A minibinder against hydroxyacylglutathione hydrolase

The target is a hydroxyacylglutathione hydrolase from Alphaproteobacteria, an enzyme also known as glyoxalase II.

Target sequence: MPLELVTLPCLADNYAYLIHDPATGATGVVDVPEAAPILAELARREWVLSDILLTHHHDDHIGGVAALRAATGARVWGAAADRHRLPPLDKALGEGDAVPFGSQSAAVLEVPGHTIGHIAFVFAEAGLAFTGDSLMAAGCGRLFEGSPEQMWASLQKLAALPDATRICSGHEYTAANLRFAAAVEPANPAIAARTLRVMKARGEGRPSVPSRLSGERATNPFLRANLPEMKAAVGMSGASGAEVFAALRAQKDRF

Starting binder, 63 residues: MTEEERSYKRLAELYESLPLDIEVEWYLEDLISAGEYEKANSKIDKLFENGDEYQKELIDFIQ

This is the structural model for those sequences.
């Protein structure tokens, strides 16, 4: 049976994700911006939380962990590299580790750039990737601790996932990200179509995430930096993808 | 105008006229991105003509 996925708004613009394996009853959450919306949804669905999976250490992704752990007894999984900055971990993770989850498992990918210890959780059988503030809908996270070369490599790792992968990212930034994407590639018809769909969803109060990886490849400038048309659009036809990525990230930072 | 541009324009018009399930939206976008323009436009035409009745059939097909 497929995993059930719930996209939960938290704080001003964060998302937590509940995942549930109906075959076994296993229930997990990816990131915990605050505990209360998660506890309410668990109660409404009559789900028992077993696992907390943390993508990175920023306060808006871990702020509710202590309260949620106290209320549920769930195990906490996070990056070994960030153990000193994360809430107490029951399980420390690195590149290629597995997270058993009911009848399935997630592979852990190290995806430094936004933070140096950032990880992603990939449930390949379910077609889900929880990317936090690394790969985001139509964008990527700001580089607080990583270099452009690190983030470019991390995004290439995520972009290698299957086309149908649902990208579950950490914030409701998609409309703003698409405004930047349209400024960089004004003639890209996929960006225009995605923008209309996102504006409609947001006008109705619906999340713009998860997104489909194929759609990210067609519209996200940070996944398109290696394409000849993107290099030309930014006047860098002779540059590497990493150099074009760095230029795009710098342009967006001052946008 | 390229076939890709025409197909995305038709899709945008559909988004303005009919509430769609996200799986249908992704499916149509994937067809256009893969260059399956005739298939995408045929399904868009049927959605314009038959609305939610055809959408239900398409969702069952996708699943």
């Amino acid at each position: 049976m497929p995993l059930e996925l719930v996209t939960l708004p938290c704080l001003a613009d964060n998302y937590a994700y509940l995942i549930h394996d109906p075959a076994t009853g296993a229930t997990g959450v990816v990131d915990v911006p605050e505990a209360a919306p998660i506890l309410a949804e668990l109660a409404r669905r009559e789900w028992v939380l077993s696992d907390i999976l943390l993508t990175h250490h920023h306060d808006d992704h871990i702020g509710g962990v202590a309260a949620l752990r106290a209320a549920t007894g769930a195990r906490v999984w996070g990056a070994a590299a960030d153990r000193h900055r994360l809430p107490p971990l029951d399980k420390a993770l690195g590149e290629g580790d597995a997270v058993p989850f009911g009848s399935q498992s997630a592979a852990v990918l190290e995806v430094p750039g936004h933070t140096i210890g950032h990880i992603a959780f990939v449930f390949a059988e379910a077609g889900l990737a929880f990317t936090g503030d690394s790969l985001m809908a139509a964008g990527c996270g700001r580089l607080f601790e990583g270099s452009p070369e690190q983030m470019w490599a991390s995004l290439q790792k995520l972009a290698a996932l299957p086309d149908a992968t649902r990208i579950c990212s950490g914030h409701e930034y998609t409309a703003a990200n698409l405004r930047f994407a349209a400024a960089v590639e004004p003639a890209n018809p996929a960006i225009a179509a995605r923008t209309l769909r996102v504006m409609k969803a947001r006008g109705e109060g619906r999340p713009s995430v998860p997104s489909r990886l194929s759609g990210e490849r067609a519209t996200n400038p940070f996944l398109r930096a290696n394409l000849p048309e993107m290099k030309a659009a930014v006047g860098m036809s002779g540059a590497s993808g990493a150099e074009v990525f760095a230029a795009l990230r710098a342009q967006k930072d001052r946008f | 105008m390229t076939e890709e541009e025409r197909s995305y324009k038709r899709l945008a018009e559909l988004y303005e006229s009919l509430p769609l399930d996200i799986e249908v939206e992704w499916y149509l976008e994937d067809l256009i991105s893969a260059g399956e323009y005739e298939k995408a436009n045929s399904k868009i035409d049927k959605l314009f003509e038959n609305g939610d009745e055809y959408q239900k059939e398409l969702i069952d097909f996708i699943q």

The site is a helical stretch of the target carrying P189, A190, A193, L196, R197 and K200, together with nearby R166, S211, R212 and S214. From the binder's first helix, Y8 lies on P189, A190 and A193, while Y15 lies on A193 and R197 and forms a backbone hydrogen bond with K200. From its second helix, I22 and E25 pack against R197, E29 forms a salt bridge with R197, W26 rests on R166, S211 and R212, and D30 pairs with R212 and hydrogen-bonds to S214. All structures and binding outcomes here are computed rather than measured.

E4D + E29Q in the binder scores far below the starting design. E4 only grazes the target's P189, and the shorter D4 has no steady contact. Q29 still reaches R197, but a neutral hydrogen bond replaces the salt bridge. Lost charge pairing is the likelier cause, although the substitutions are not separated.

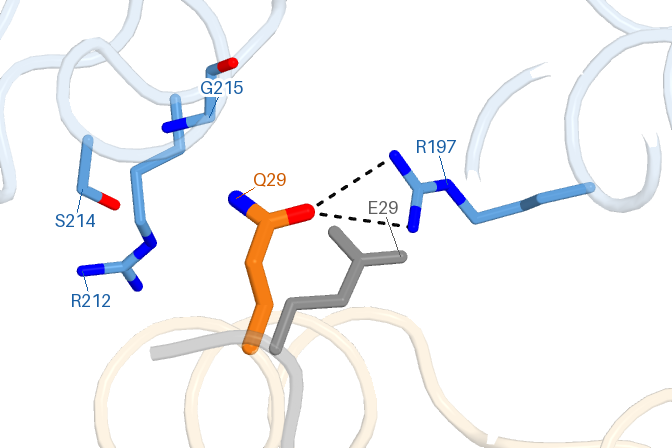
E29Q with the target's R197, R212 and S214, showing the old side chain in gray, the new one in orange and target residues in blue. These views use one predicted model apiece and draw its polar contacts as dashes; some don't hold up in repeat predictions, and the text doesn't count them.

E29T is predicted to weaken binding greatly. The salt bridge to R197 gives way to a model with no reliable placement of the binder. Threonine is short and uncharged, which suggests that this position needs glutamate's charge, its reach, or both.

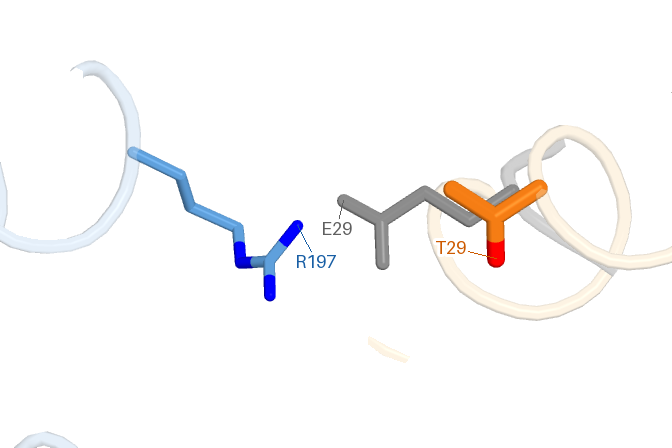
E29T beside the target's R197.

Y15L + W26F + E29Y is predicted to be very harmful, and the binder cannot be placed with confidence. The design removes the ring lying on A193 and R197, shrinks the ring on R166, S211 and R212, and gives up the acid facing R197. Any of these could contribute.

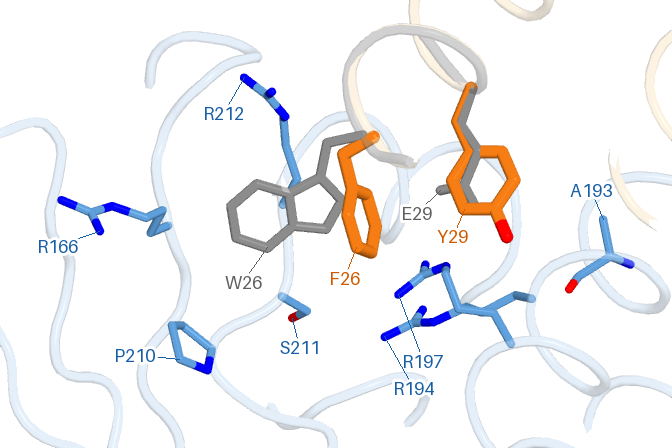
W26F and E29Y laid onto the earlier design's pose, with the target's R166, R197, S211 and R212.

A12V + Y15I + W26D also scores far below the start, with no dependable pose. Valine adds bulk where A12 brushes L196, and both aromatic side chains disappear. Aspartate might seem a match for R166 and R212, but it lacks the broad face that tryptophan offers them. Its own effect cannot be read from this combination.

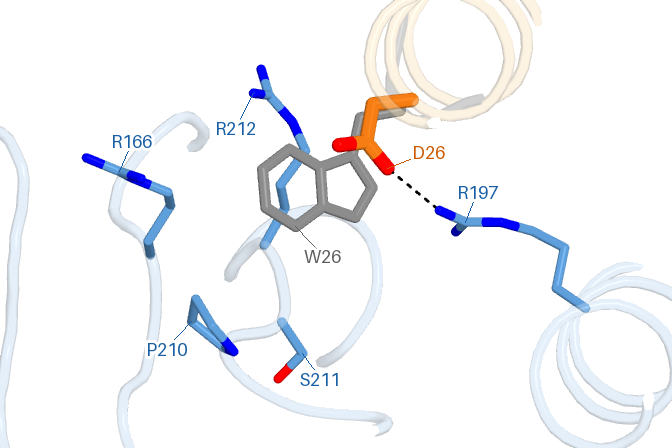
W26D with the target's R166, S211 and R212.

E16M is predicted to strengthen binding and becomes the best design so far. E16 hardly meets the target's L196, whereas M16 packs against it. A flexible, nonpolar side chain is plausibly a better neighbor for leucine than a carboxylate is.

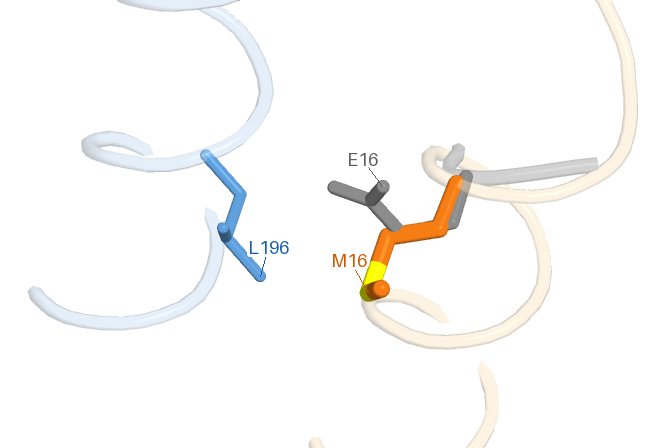
E16M beside the target's L196.

S7A + A12G scores above the E16M design, and both substitutions are carried forward. Position 7 has no steady target contact before or after. A12 skims A193 and L196, and G12 skims only L196. Glycine might let the helices settle closer, but the contacts do not explain the gain or assign it to either substitution.

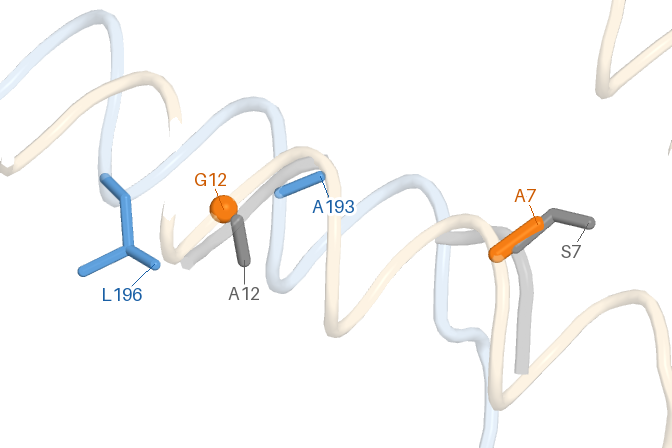
A12G and S7A with the target's A193 and L196.

With Y8R + Y15K, the design falls far below the best design so far and has no trustworthy pose. Y8 had covered P189, A190 and A193, and Y15 had lain against R197. Positive side chains probably suit neither the small nonpolar patch nor the neighborhood of R197 and K200.

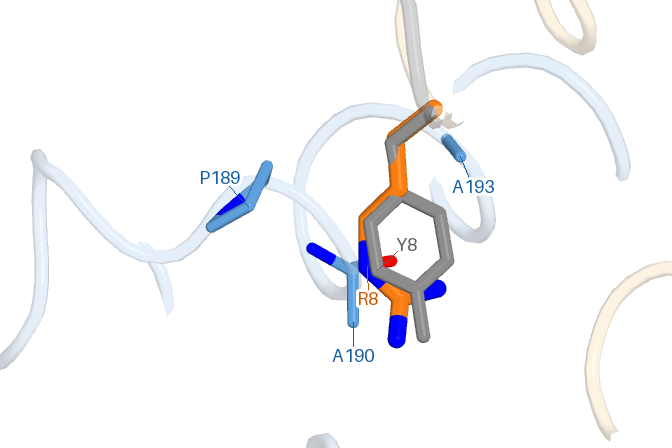
Y8R laid onto the earlier design's pose, with the target's P189, A190 and A193.

E4D + E25Y is predicted to weaken binding sharply. E4 packs on P189 in the best design so far, while D4 scarcely reaches it. Y25 lies against R197 as E25 did, but the E29 salt bridge is lost, as are the backbone hydrogen bonds from the binder's Y15 and L18 to K200. Fresh packing of Y15 on K200, and of M16 on L196 and K200, does not compensate. The interface seems to shift at the expense of its polar contacts, though either substitution could be responsible.

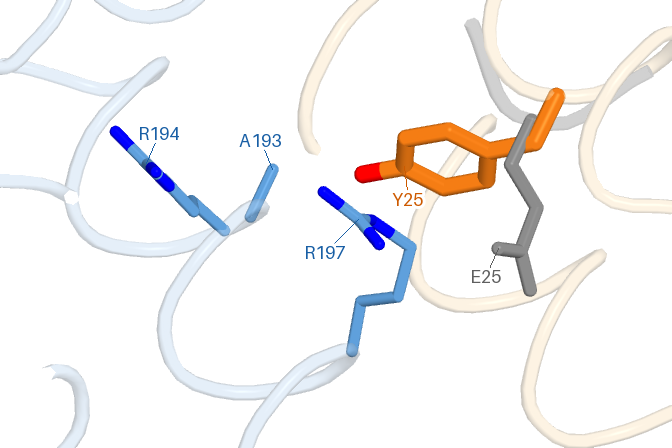
E25Y with the target's A193, R194 and R197.

Y15K + W26F is predicted to be strongly harmful, leaving the binder's position uncertain. Lysine brings a like charge toward R197, and phenylalanine offers R166, S211 and R212 less surface than tryptophan. The change at position 15 may suffice, so the cost of W26F remains unknown.

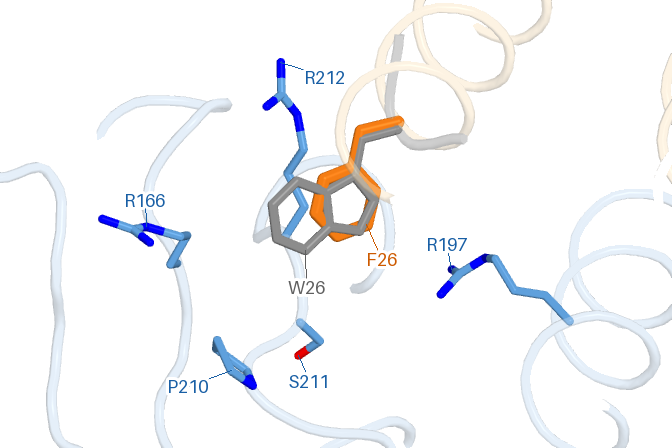
W26F laid onto the earlier design's pose, with the target's R166, S211 and R212.

K9Q + Y15L + S17K scores far below the best design so far and yields no convincing complex. Neither K9 nor S17 had a steady hold on the target, whereas Y15 lay against R197. Suspicion therefore falls on the lost ring, although the other substitutions are not cleared.

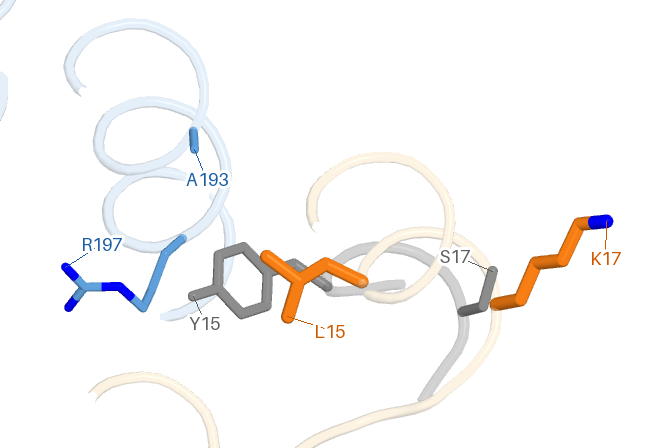
Y15L and S17K with the target's A193 and R197.

I22V is predicted to be harmless, scoring about level with the best design so far, and is not kept. The shorter valine loses steady contact with R197, while Y15 gains packing on A193 and M16 on L196. The isoleucine contact appears dispensable, or is offset by these small adjustments.

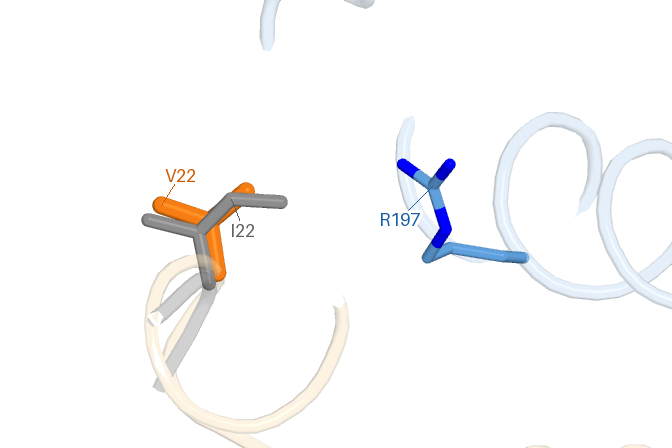
I22V beside the target's R197.

E29K is predicted to weaken binding severely. Where glutamate formed a salt bridge with R197, lysine presents a like charge, and no credible pose remains. Lysine has ample length, so this result, with those for glutamine and threonine, points to a need for negative charge.

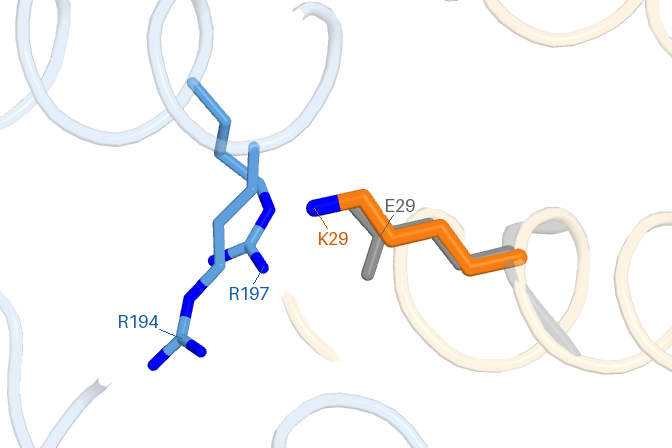
E29K laid onto the earlier design's pose, with the target's R194 and R197.

E25K likewise scores far below the best design so far, with the binder no longer reliably positioned. E25 packs against R197 without a salt bridge, yet its charge may still help balance the arginine. Lysine would turn that attraction into repulsion.

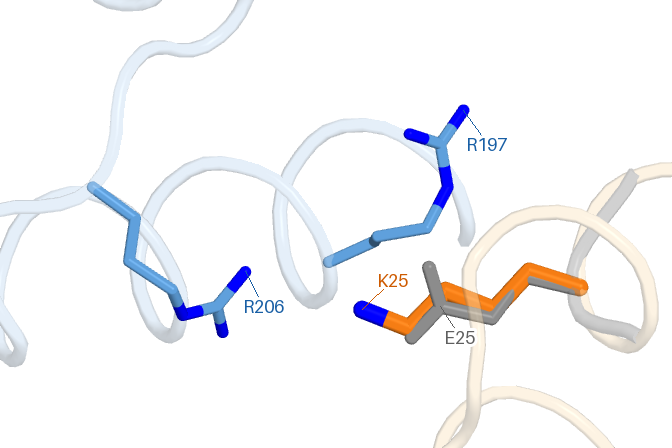
E25K laid onto the earlier design's pose, with the target's R197 and R206.

Y15F + Q55N + I59L is predicted to be helpful and becomes the best design so far. F15 keeps the packing on R197 and the backbone hydrogen bond with K200, and it also packs on A193, while M16 settles against L196. The tyrosine hydroxyl thus seems unnecessary. Positions 55 and 59, in the fourth helix, have no steady target contact before or after. Phenylalanine is the most direct explanation, but the gain belongs to the three together.

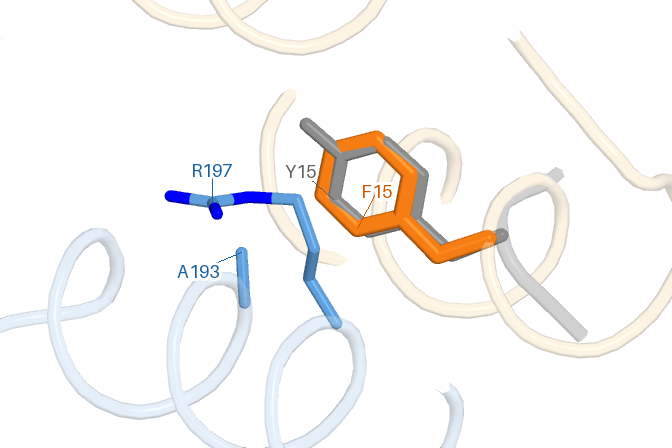
Y15F with the target's A193 and R197.

E5D + S17Q + E25R is predicted to be very harmful, and the pose becomes unreliable. Aspartate shortens a side chain that packed on P189, glutamine replaces a serine at the fringe of K200, and arginine replaces the acid beside R197. The last echoes E25K and is the likeliest cause, though it is not isolated.

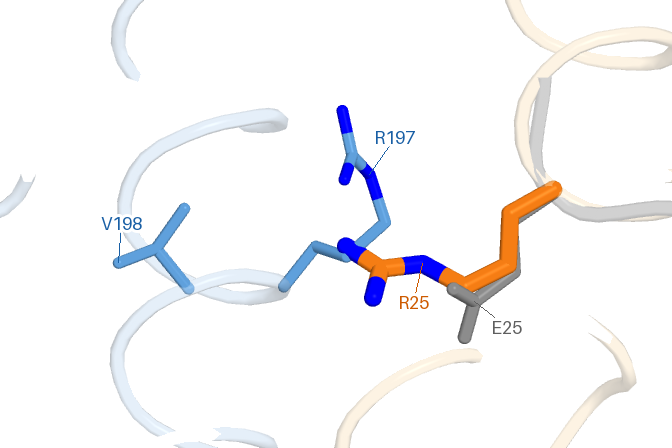
E25R laid onto the earlier design's pose, with the target's R197 and V198.

F15L scores far below the best design so far. Phenylalanine had spanned A193 and R197, with its backbone bonded to K200, but with leucine no well-defined complex emerges. Since this substitution stands alone, nonpolar character appears insufficient here. A flat aromatic ring probably fits along the arginine better, in keeping with the poor scores of the designs carrying leucine, isoleucine or lysine at this position.

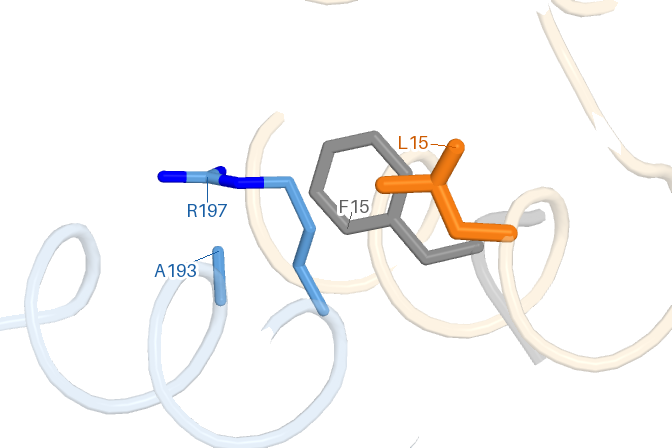
F15L with the target's A193 and R197.

The best design overall carries S7A + A12G + Y15F + E16M + Q55N + I59L. It scores far above the start, and its interface is predicted with confidence.

Final sequence: MTEEERAYKRLGELFMSLPLDIEVEWYLEDLISAGEYEKANSKIDKLFENGDEYNKELLDFIQ

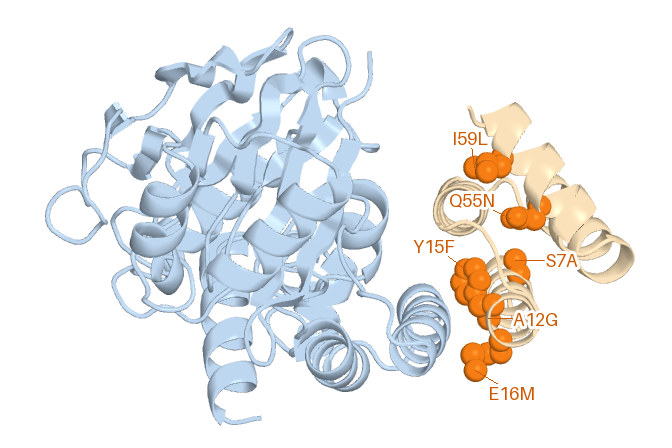
The final complex, with the target in pale blue, the binder in pale orange and side chains that differ from the start as orange spheres.

The predictions favor a binder built around the target's R197, with an aromatic ring at binder position 15 and glutamates at 25 and 29. They also favor methionine at 16 against L196, and preserving the backbone hydrogen bonds from positions 15 and 18 to K200. Position 22 accepts isoleucine or valine, and position 12 is small in every well-scoring design. Those designs also retain E4, E5 and Y8 over P189, W26 on R166, S211 and R212, and D30 paired with R212 and S214, although none of these is varied alone. The changes to avoid, according to the predictions, are losing the ring at 15, neutralizing 29, and placing positive charge at 25 or 29 against this arginine-rich surface.